Point swaps in a nanobody against an actinomycete antibiotic biosynthesis monooxygenase family protein

The target, an antibiotic biosynthesis monooxygenase family protein from Actinomycetes: MITLDGFDGALPLPAQLDALDIDQLGGAVTVVNVFVAPEGKKEEVVAAWTLDAKIMQAQQGYVRAQLYSAPGDSPVLVNVAVWESAAALATAINNIEFRQTLARYPDGTISHPQMVQPVAIPGVCGT

The starting nanobody (both chains numbered sequentially): EVQLVESGGGVVQPGGSLRLSCVASRITFPLLFMAWYRQTPGNQRDWLATINDGGRSYYADSVKGRFTVSRDNAKNTVYLQMNSLRPEDTALYYCRDWLSDYWGQGTLVTVSS

Computed backbone of the complex, before any changes:
Amino acid sequence: MITLDGFDGALPLPAQLDALDIDQLGGAVTVVNVFVAPEGKKEEVVAAWTLDAKIMQAQQGYVRAQLYSAPGDSPVLVNVAVWESAAALATAINNIEFRQTLARYPDGTISHPQMVQPVAIPGVCGT
Amino acid sequence: EVQLVESGGGVVQPGGSLRLSCVASRITFPLLFMAWYRQTPGNQRDWLATINDGGRSYYADSVKGRFTVSRDNAKNTVYLQMNSLRPEDTALYYCRDWLSDYWGQGTLVTVSS
């Protein structure tokens, strides 16, 4: 079973959403979710992610997602997913079918989801 | 449908301790995050603490160092140990599976001399 954890010093995703007035948070949000697969289970994590991604693609407010795999022997996978709003994200993660797919991750899978928004720095990024 | 029942509330003197329990039943999906909230009359529910499936915990600044959340997955139970209680901790305390809209009825904690 997957364990969802915050990065060191950061709130976990549910607390991030609860700590904000998400109805007043403007603009699209991005979830960066860093997975650490159990030893030898990276392919099983990809398979489980594929099931949950198909459900999320059908949710209101879904924009896009990309799964990245760390090269070599690293157990790390990174999902970068864009949602139209924090409210859309909050509704989607409460979807029962999505929640049921979380049981398909191999035991010992850890994920670190973090909601972020672009920082606009002129001449550099996000403009 | 998941059912959450809070218990362990009561009257305690300032500086005292209390342990709340939240028992989950009718579980059809993993309870990956369990959280404690509290509410005073006329106010929104305030987040206090969250615990993930692996036992890692997170706290609001207002209770950090005084409250400890824990869980027993074999009993489907989440606990809130409250120490060094203050009159401002008087509230109705709720548990929640963060990934659902379900809230229990709460358990009342009163801190007074």

All structures and binding outcomes here were predicted by computer, not measured.

Mutant 1. The variant with glutamate in place of the binder's Asn52, in CDR2, was predicted to bind more weakly than the starting design. Asn52 had hydrogen-bonded to the backbone of target Leu4, whereas the mutant could not be placed reliably. A negative charge near target Asp5 may have been unwelcome.

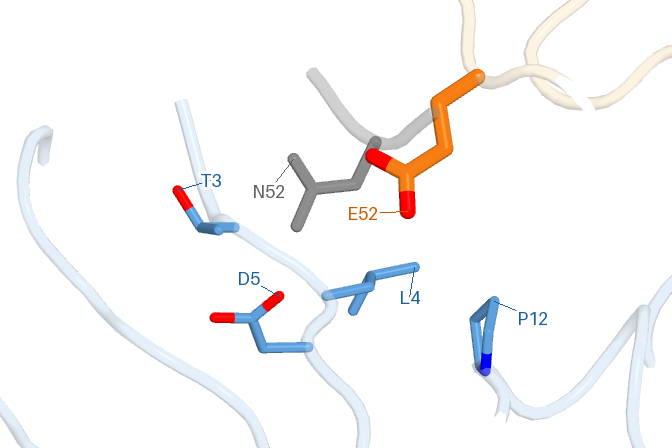
Glutamate in place of Asn52 near target Thr3, Leu4, Asp5 and Pro12, with the old side chain gray, the new one orange and the target blue. Here and below, any dashes link polar atoms that lie close in one sampled model; a bond that most other predictions lack is treated as absent in the text.

Mutant 2. Phenylalanine went in place of Tyr58 in CDR2, and predicted affinity fell. The tyrosine had rested on target Pro12 and hydrogen-bonded to Asp5 and the Gly6 backbone. No dependable complex emerged with the ring alone, suggesting that the hydroxyl mattered.

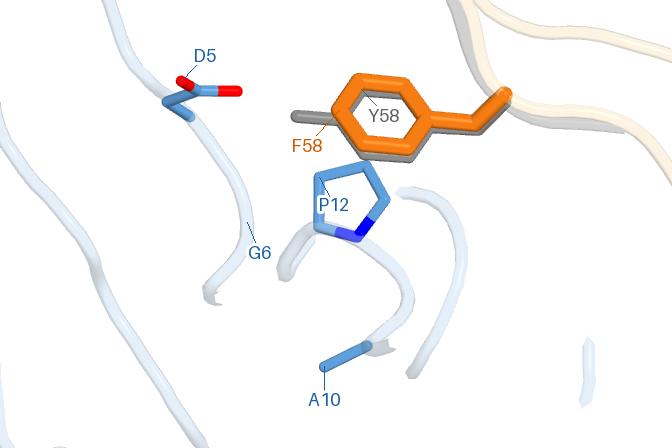
Phenylalanine in place of Tyr58, with target Asp5, Gly6, Ala10 and Pro12.

Mutant 3. Computationally, the binder carrying threonine in place of Asn52 compared unfavorably with the starting design. Its binding mode was uncertain, so I can only guess that the branched side chain fitted poorly where asparagine had reached the backbone of target Leu4.

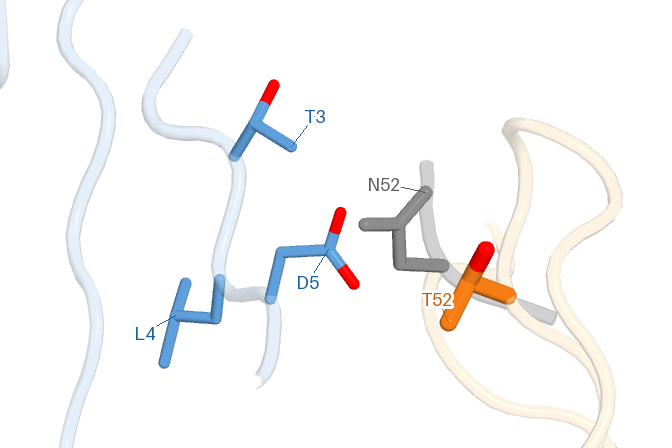
Threonine in place of Asn52, with target Thr3, Leu4 and Asp5.

Mutant 4. The form with aspartate in place of the binder's Leu99, in CDR3, performed worse in the prediction. Leucine had lain against target Ile93 and Arg99, and the mutant found no convincing position. Even with an arginine nearby, this spot seemed to prefer a nonpolar side chain.

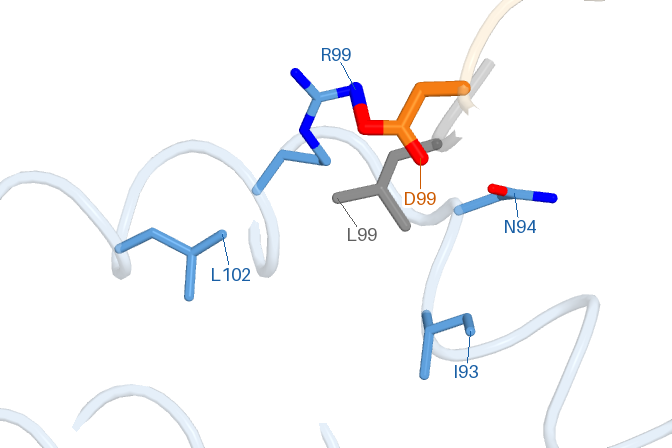
Aspartate in place of Leu99, with target Ile93, Asn94, Arg99 and Leu102.

Mutant 5. Isoleucine in place of Asp53, in CDR2, seemed to leave predicted affinity much higher. The aspartate had only grazed target Met1 and Thr3, while isoleucine settled against Met1. Trading a charge for a hydrophobic group plausibly suited the methionine, though one contact hardly explains so large a gain. This became the working design.

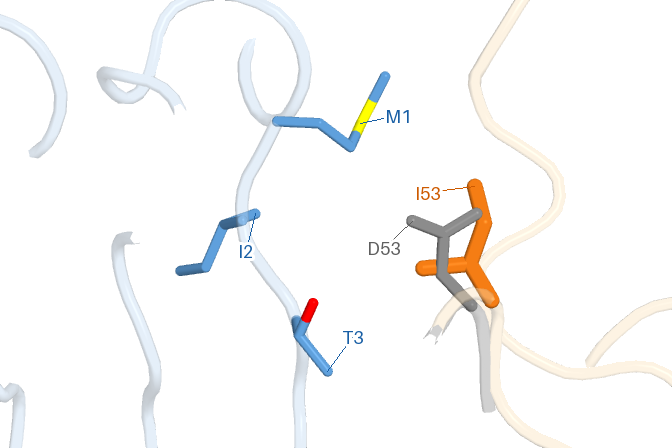
Isoleucine in place of Asp53, with target Met1, Ile2 and Thr3.

Mutant 6. With phenylalanine in place of Leu99, the binder was predicted to outperform the working design. In the Ile53 background, leucine had sat against target Pro14, Leu17, Asp18 and Ala90. The ring instead reached target Leu4, Arg99 and Leu102, and the residue's backbone hydrogen bond moved from target Asn94 to Arg99. Framework Trp47 also picked up target Asp18 and Ala19, so the larger side chain apparently reseated the binder. The swap was kept.

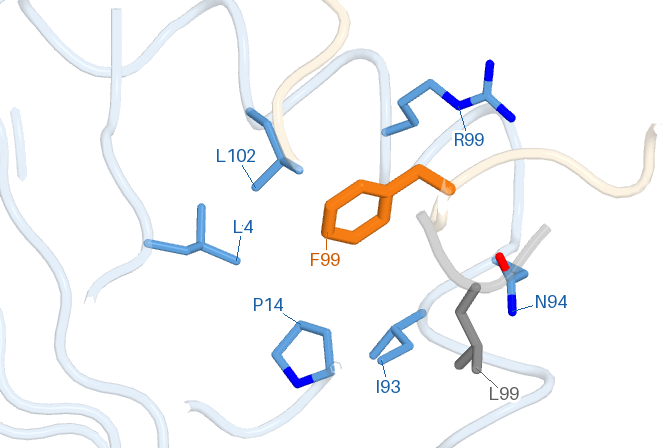
Phenylalanine in place of Leu99, the old binder overlaid on the new pose, with target Leu4, Pro14, Ile93, Asn94, Arg99 and Leu102.

Mutant 7. The variant with serine in place of Asn52 was expected to bind more strongly than the working design. A hydrogen bond to target Asp5 replaced the one to the Leu4 backbone, and the backbones of binder Trp98 and Phe99 both bonded to target Asn94. These gains apparently outweighed losing the salt bridge from binder Arg56 to target Asp5 and the contact from Ile53 to target Met1. Serine's small, unbranched shape may be the key, although threonine was tried in an earlier background. Ser52 joined Ile53 and Phe99 in the working design.

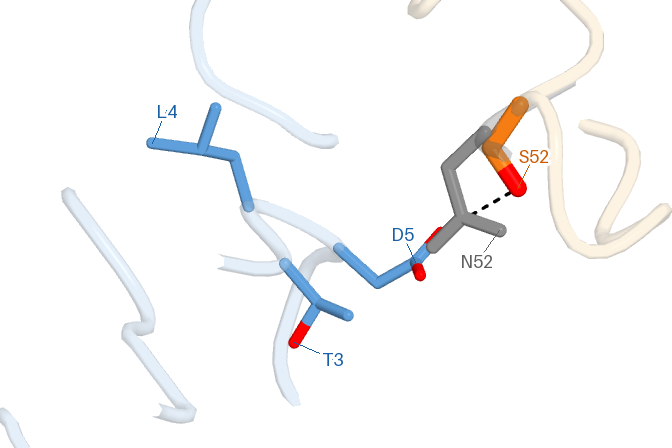
Serine in place of Asn52, with target Thr3, Leu4 and Asp5.

Mutant 8. Histidine was put in place of Ser52, and computed affinity fell sharply. The ring leaned on target Asp5 and hydrogen-bonded to the Thr3 backbone, giving up serine's bond to Asp5. Binder Arg96 also lost its salt bridge to target Asp18, as though the extra bulk had nudged the whole interface.

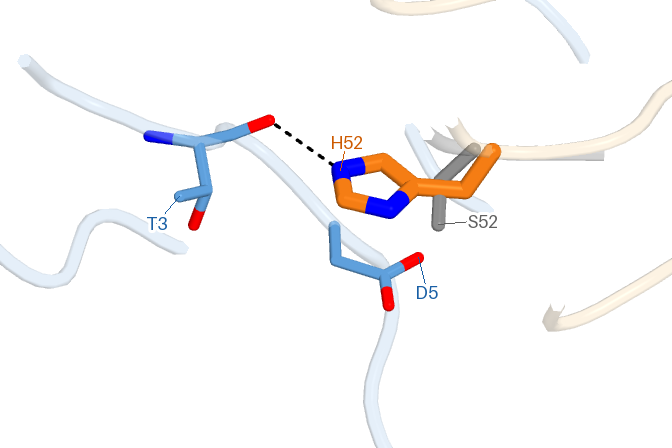
Histidine in place of Ser52, with target Thr3 and Asp5.

Mutant 9. In the calculation, the binder carrying leucine in place of Trp98, in CDR3, compared very unfavorably with the working design. Tryptophan had spanned target Pro14, Leu17, Asp18, Ile93 and Asn94, hydrogen-bonding to Asp18 and, through its backbone, to Asn94. The mutant had no trustworthy pose, probably because leucine offers neither the broad surface nor the ring NH.

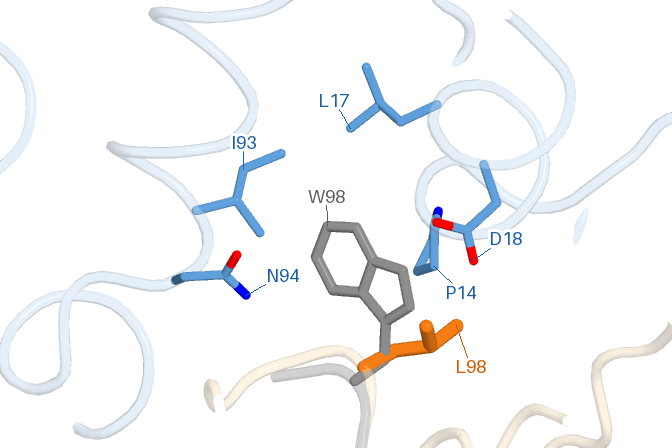
Leucine in place of Trp98, overlaid on the earlier pose, with target Pro14, Leu17, Asp18, Ile93 and Asn94.

Mutant 10. The form with lysine in place of Ser100, in CDR3, performed far worse in the model. Serine had just brushed target Arg99, and lysine did no more with target Asn94 and Ile96. However, binder Trp98 and Phe99 both lost their backbone bonds to Asn94, so the long, charged chain may have displaced the loop.

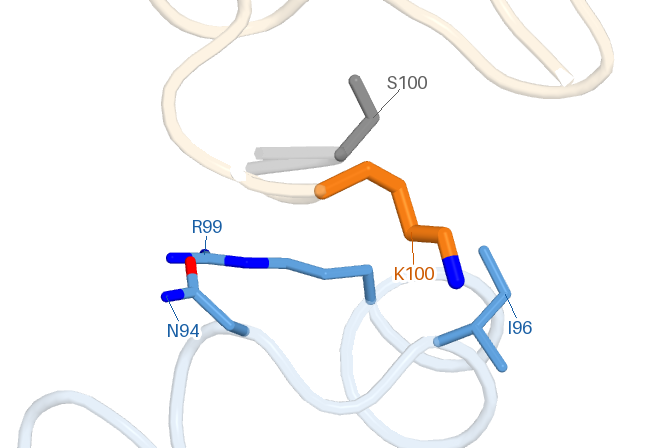
Lysine in place of Ser100, with target Asn94, Ile96 and Arg99.

Mutant 11. Leucine in place of Phe33, in CDR1, appeared to leave predicted affinity much lower. Both side chains touched target Leu4, Pro12 and Pro14, so the local contacts don't explain it. The ring may have braced CDR3, since Arg96 lost its salt bridge to target Asp18 and Trp98 its bond to target Asn94.

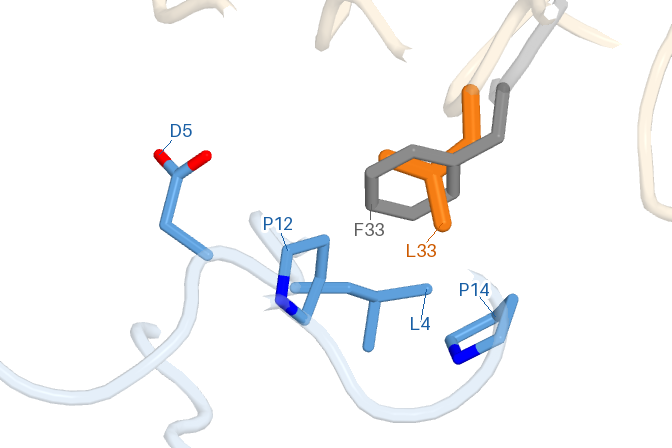
Leucine in place of Phe33, with target Leu4, Asp5, Pro12 and Pro14.

Mutant 12. With proline in place of Asp97, in CDR3, the binder was predicted to fall far short of the working design. The aspartate had no consistent partner on the target, and proline only skimmed Arg99. Next door, binder Trp98 lost target Leu17 and its hydrogen bond to Asp18, which suggests that position 97 helps shape the loop.

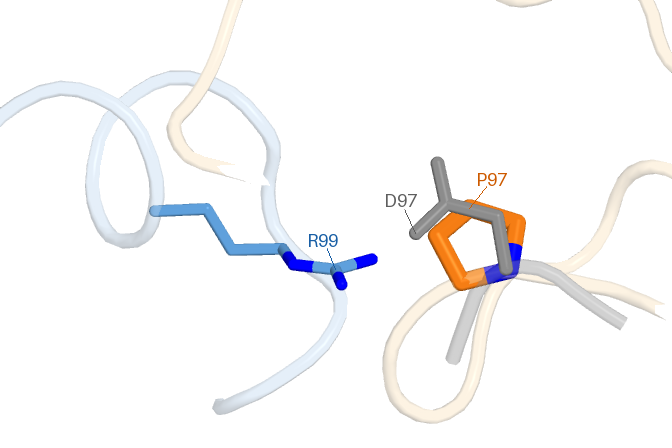
Proline in place of Asp97, with target Arg99.

Mutant 13. The variant with glutamate in place of Tyr58 was expected to bind far more weakly. Tyrosine had covered target Leu11 and Pro12 while bonding to Asp5 and Gly6, and without it no clear pose formed. Glutamate lacks the ring and probably repels Asp5. Together with mutant 2, this argued for needing both ring and hydroxyl.

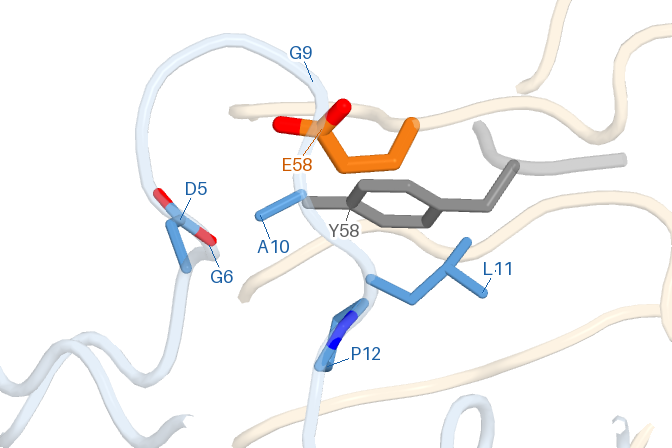
Glutamate in place of Tyr58, with target Asp5, Gly6, Leu11 and Pro12.

Mutant 14. Asparagine went in place of Phe99, and modelled affinity dropped steeply. Phenylalanine had bridged target Leu4, Pro14, Ile93, Arg99 and Leu102, but asparagine held only Arg99. A small polar group presumably left this largely hydrophobic patch uncovered.

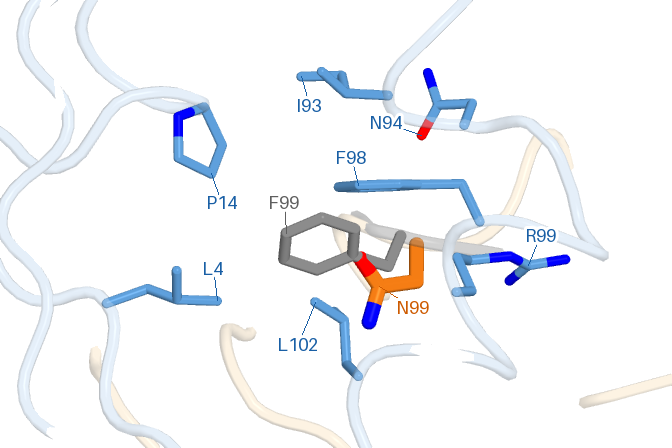
Asparagine in place of Phe99, with target Leu4, Pro14, Ile93, Arg99 and Leu102.

Mutant 15. Computationally, the binder carrying valine in place of Phe99 bound far less favorably than the working design. Valine touched target Pro14, Ile93 and Asn94 but missed Leu4 and Leu102, and binder Trp98 let go of target Leu17 and Asp18. Hydrophobicity without reach seemed insufficient.

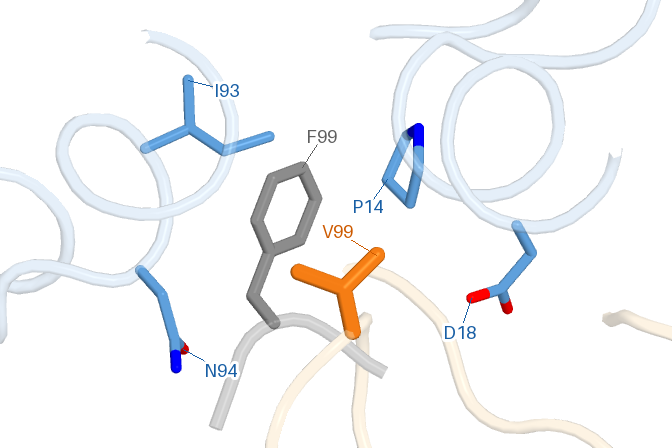
Valine in place of Phe99, the old binder overlaid on the new pose, with target Pro14, Asp18, Ile93 and Asn94.

Mutant 16. The form with proline in place of Asp101, in CDR3, was predicted to perform worse. Aspartate had rested on target Asn94, while proline made no lasting contact. Binder Arg96 traded its salt bridge to target Asp18 for a hydrogen bond to Asn94, perhaps because proline constrained the loop.

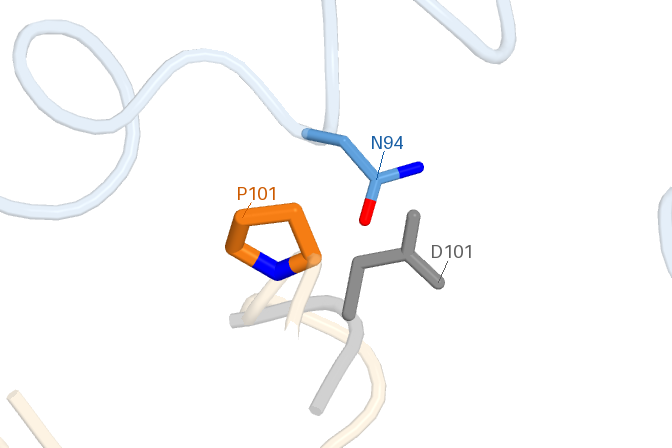
Proline in place of Asp101, with target Asn94.

Mutant 17. Tyrosine in place of Asp97 seemed to leave computed affinity far lower. It gained a contact with target Arg99 that aspartate lacked. As with proline here, though, binder Trp98 lost target Leu17 and its bond to Asp18, and this time the Arg96 salt bridge went too. The new contact apparently came at the anchor's expense.

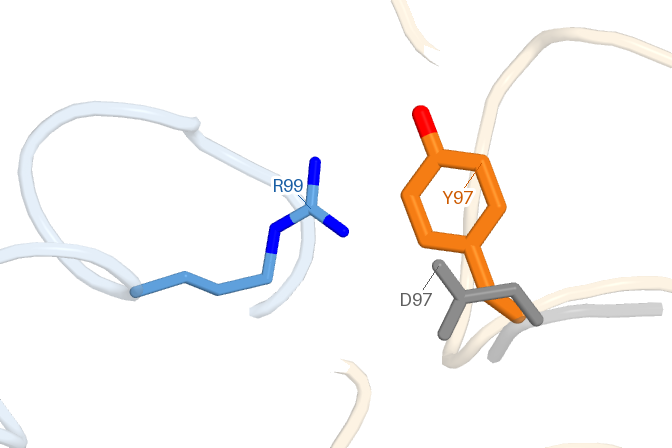
Tyrosine in place of Asp97, with target Arg99.

Mutant 18. With leucine back in place of Phe99, the binder underperformed the working design by a wide predicted margin. Leucine returned to target Pro14, Leu17, Asp18 and Ala90, leaving Leu4 and Leu102, while binder Trp47 lost target Ala15, Asp18 and Ala19. So the ring's benefit held with Ser52 present too.

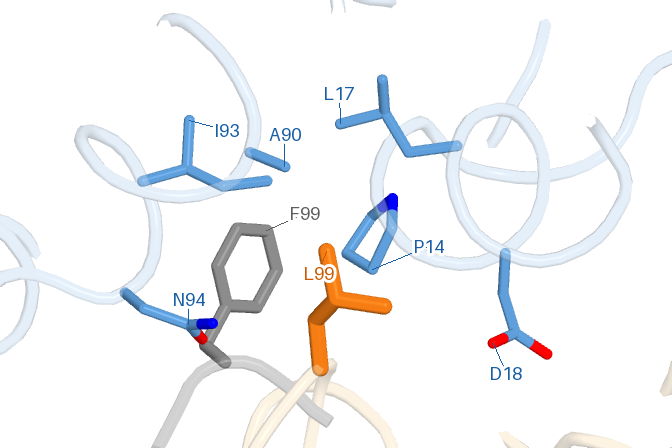
Leucine in place of Phe99, the old binder overlaid on the new pose, with target Pro14, Leu17, Asp18, Ala90, Ile93 and Asn94.

Mutant 19. The variant with serine in place of Phe29, in CDR1, was expected to bind more weakly. The ring had lain along target Arg99 and Gln100, whereas serine scarcely reached Arg99. The lost surface is the likely cause, though binder Arg56 also dropped its bond to target Gly6.

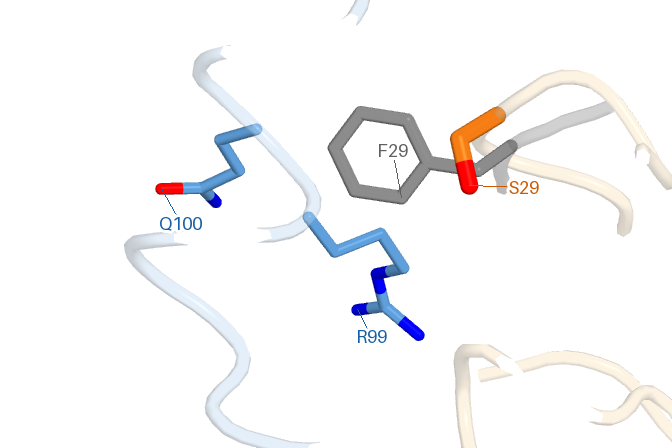
Serine in place of Phe29, with target Arg99 and Gln100.

The best design overall was mutant 7, carrying Ser52, Ile53 and Phe99 and predicted to bind far better than the start: EVQLVESGGGVVQPGGSLRLSCVASRITFPLLFMAWYRQTPGNQRDWLATISIGGRSYYADSVKGRFTVSRDNAKNTVYLQMNSLRPEDTALYYCRDWFSDYWGQGTLVTVSS

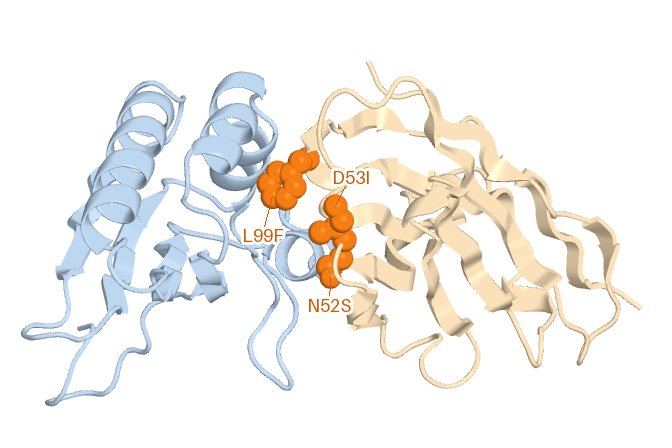
The final complex, target pale blue and binder pale orange, with side chains that differ from the start as orange spheres.

For this target, the predictions favored large aromatic side chains at the center of the binder. Trp98 covered target Pro14, Leu17 and Ile93 while bonding to Asp18, Phe99 reached across to target Leu4 and Leu102, and Phe33 lay on target Leu4, Pro12 and Pro14. Phe29 added surface against target Arg99 and Gln100. Around target Asp5 and Gly6, they favored neutral hydrogen-bond donors, namely a small serine at binder position 52 and a tyrosine at 58. At 53, hydrophobic isoleucine beat aspartate, although its contact with target Met1 did not persist. Binder Tyr37, Trp47 and Arg96 all met target Asp18 but were never varied.

The predictions disfavored shrinking those aromatics, putting acids at binder positions 52, 58 or 99, and adding bulk at 52. They also disfavored proline or tyrosine at 97, lysine at 100 and proline at 101, positions that touched the target little but seemed to hold Trp98 and Phe99 in place.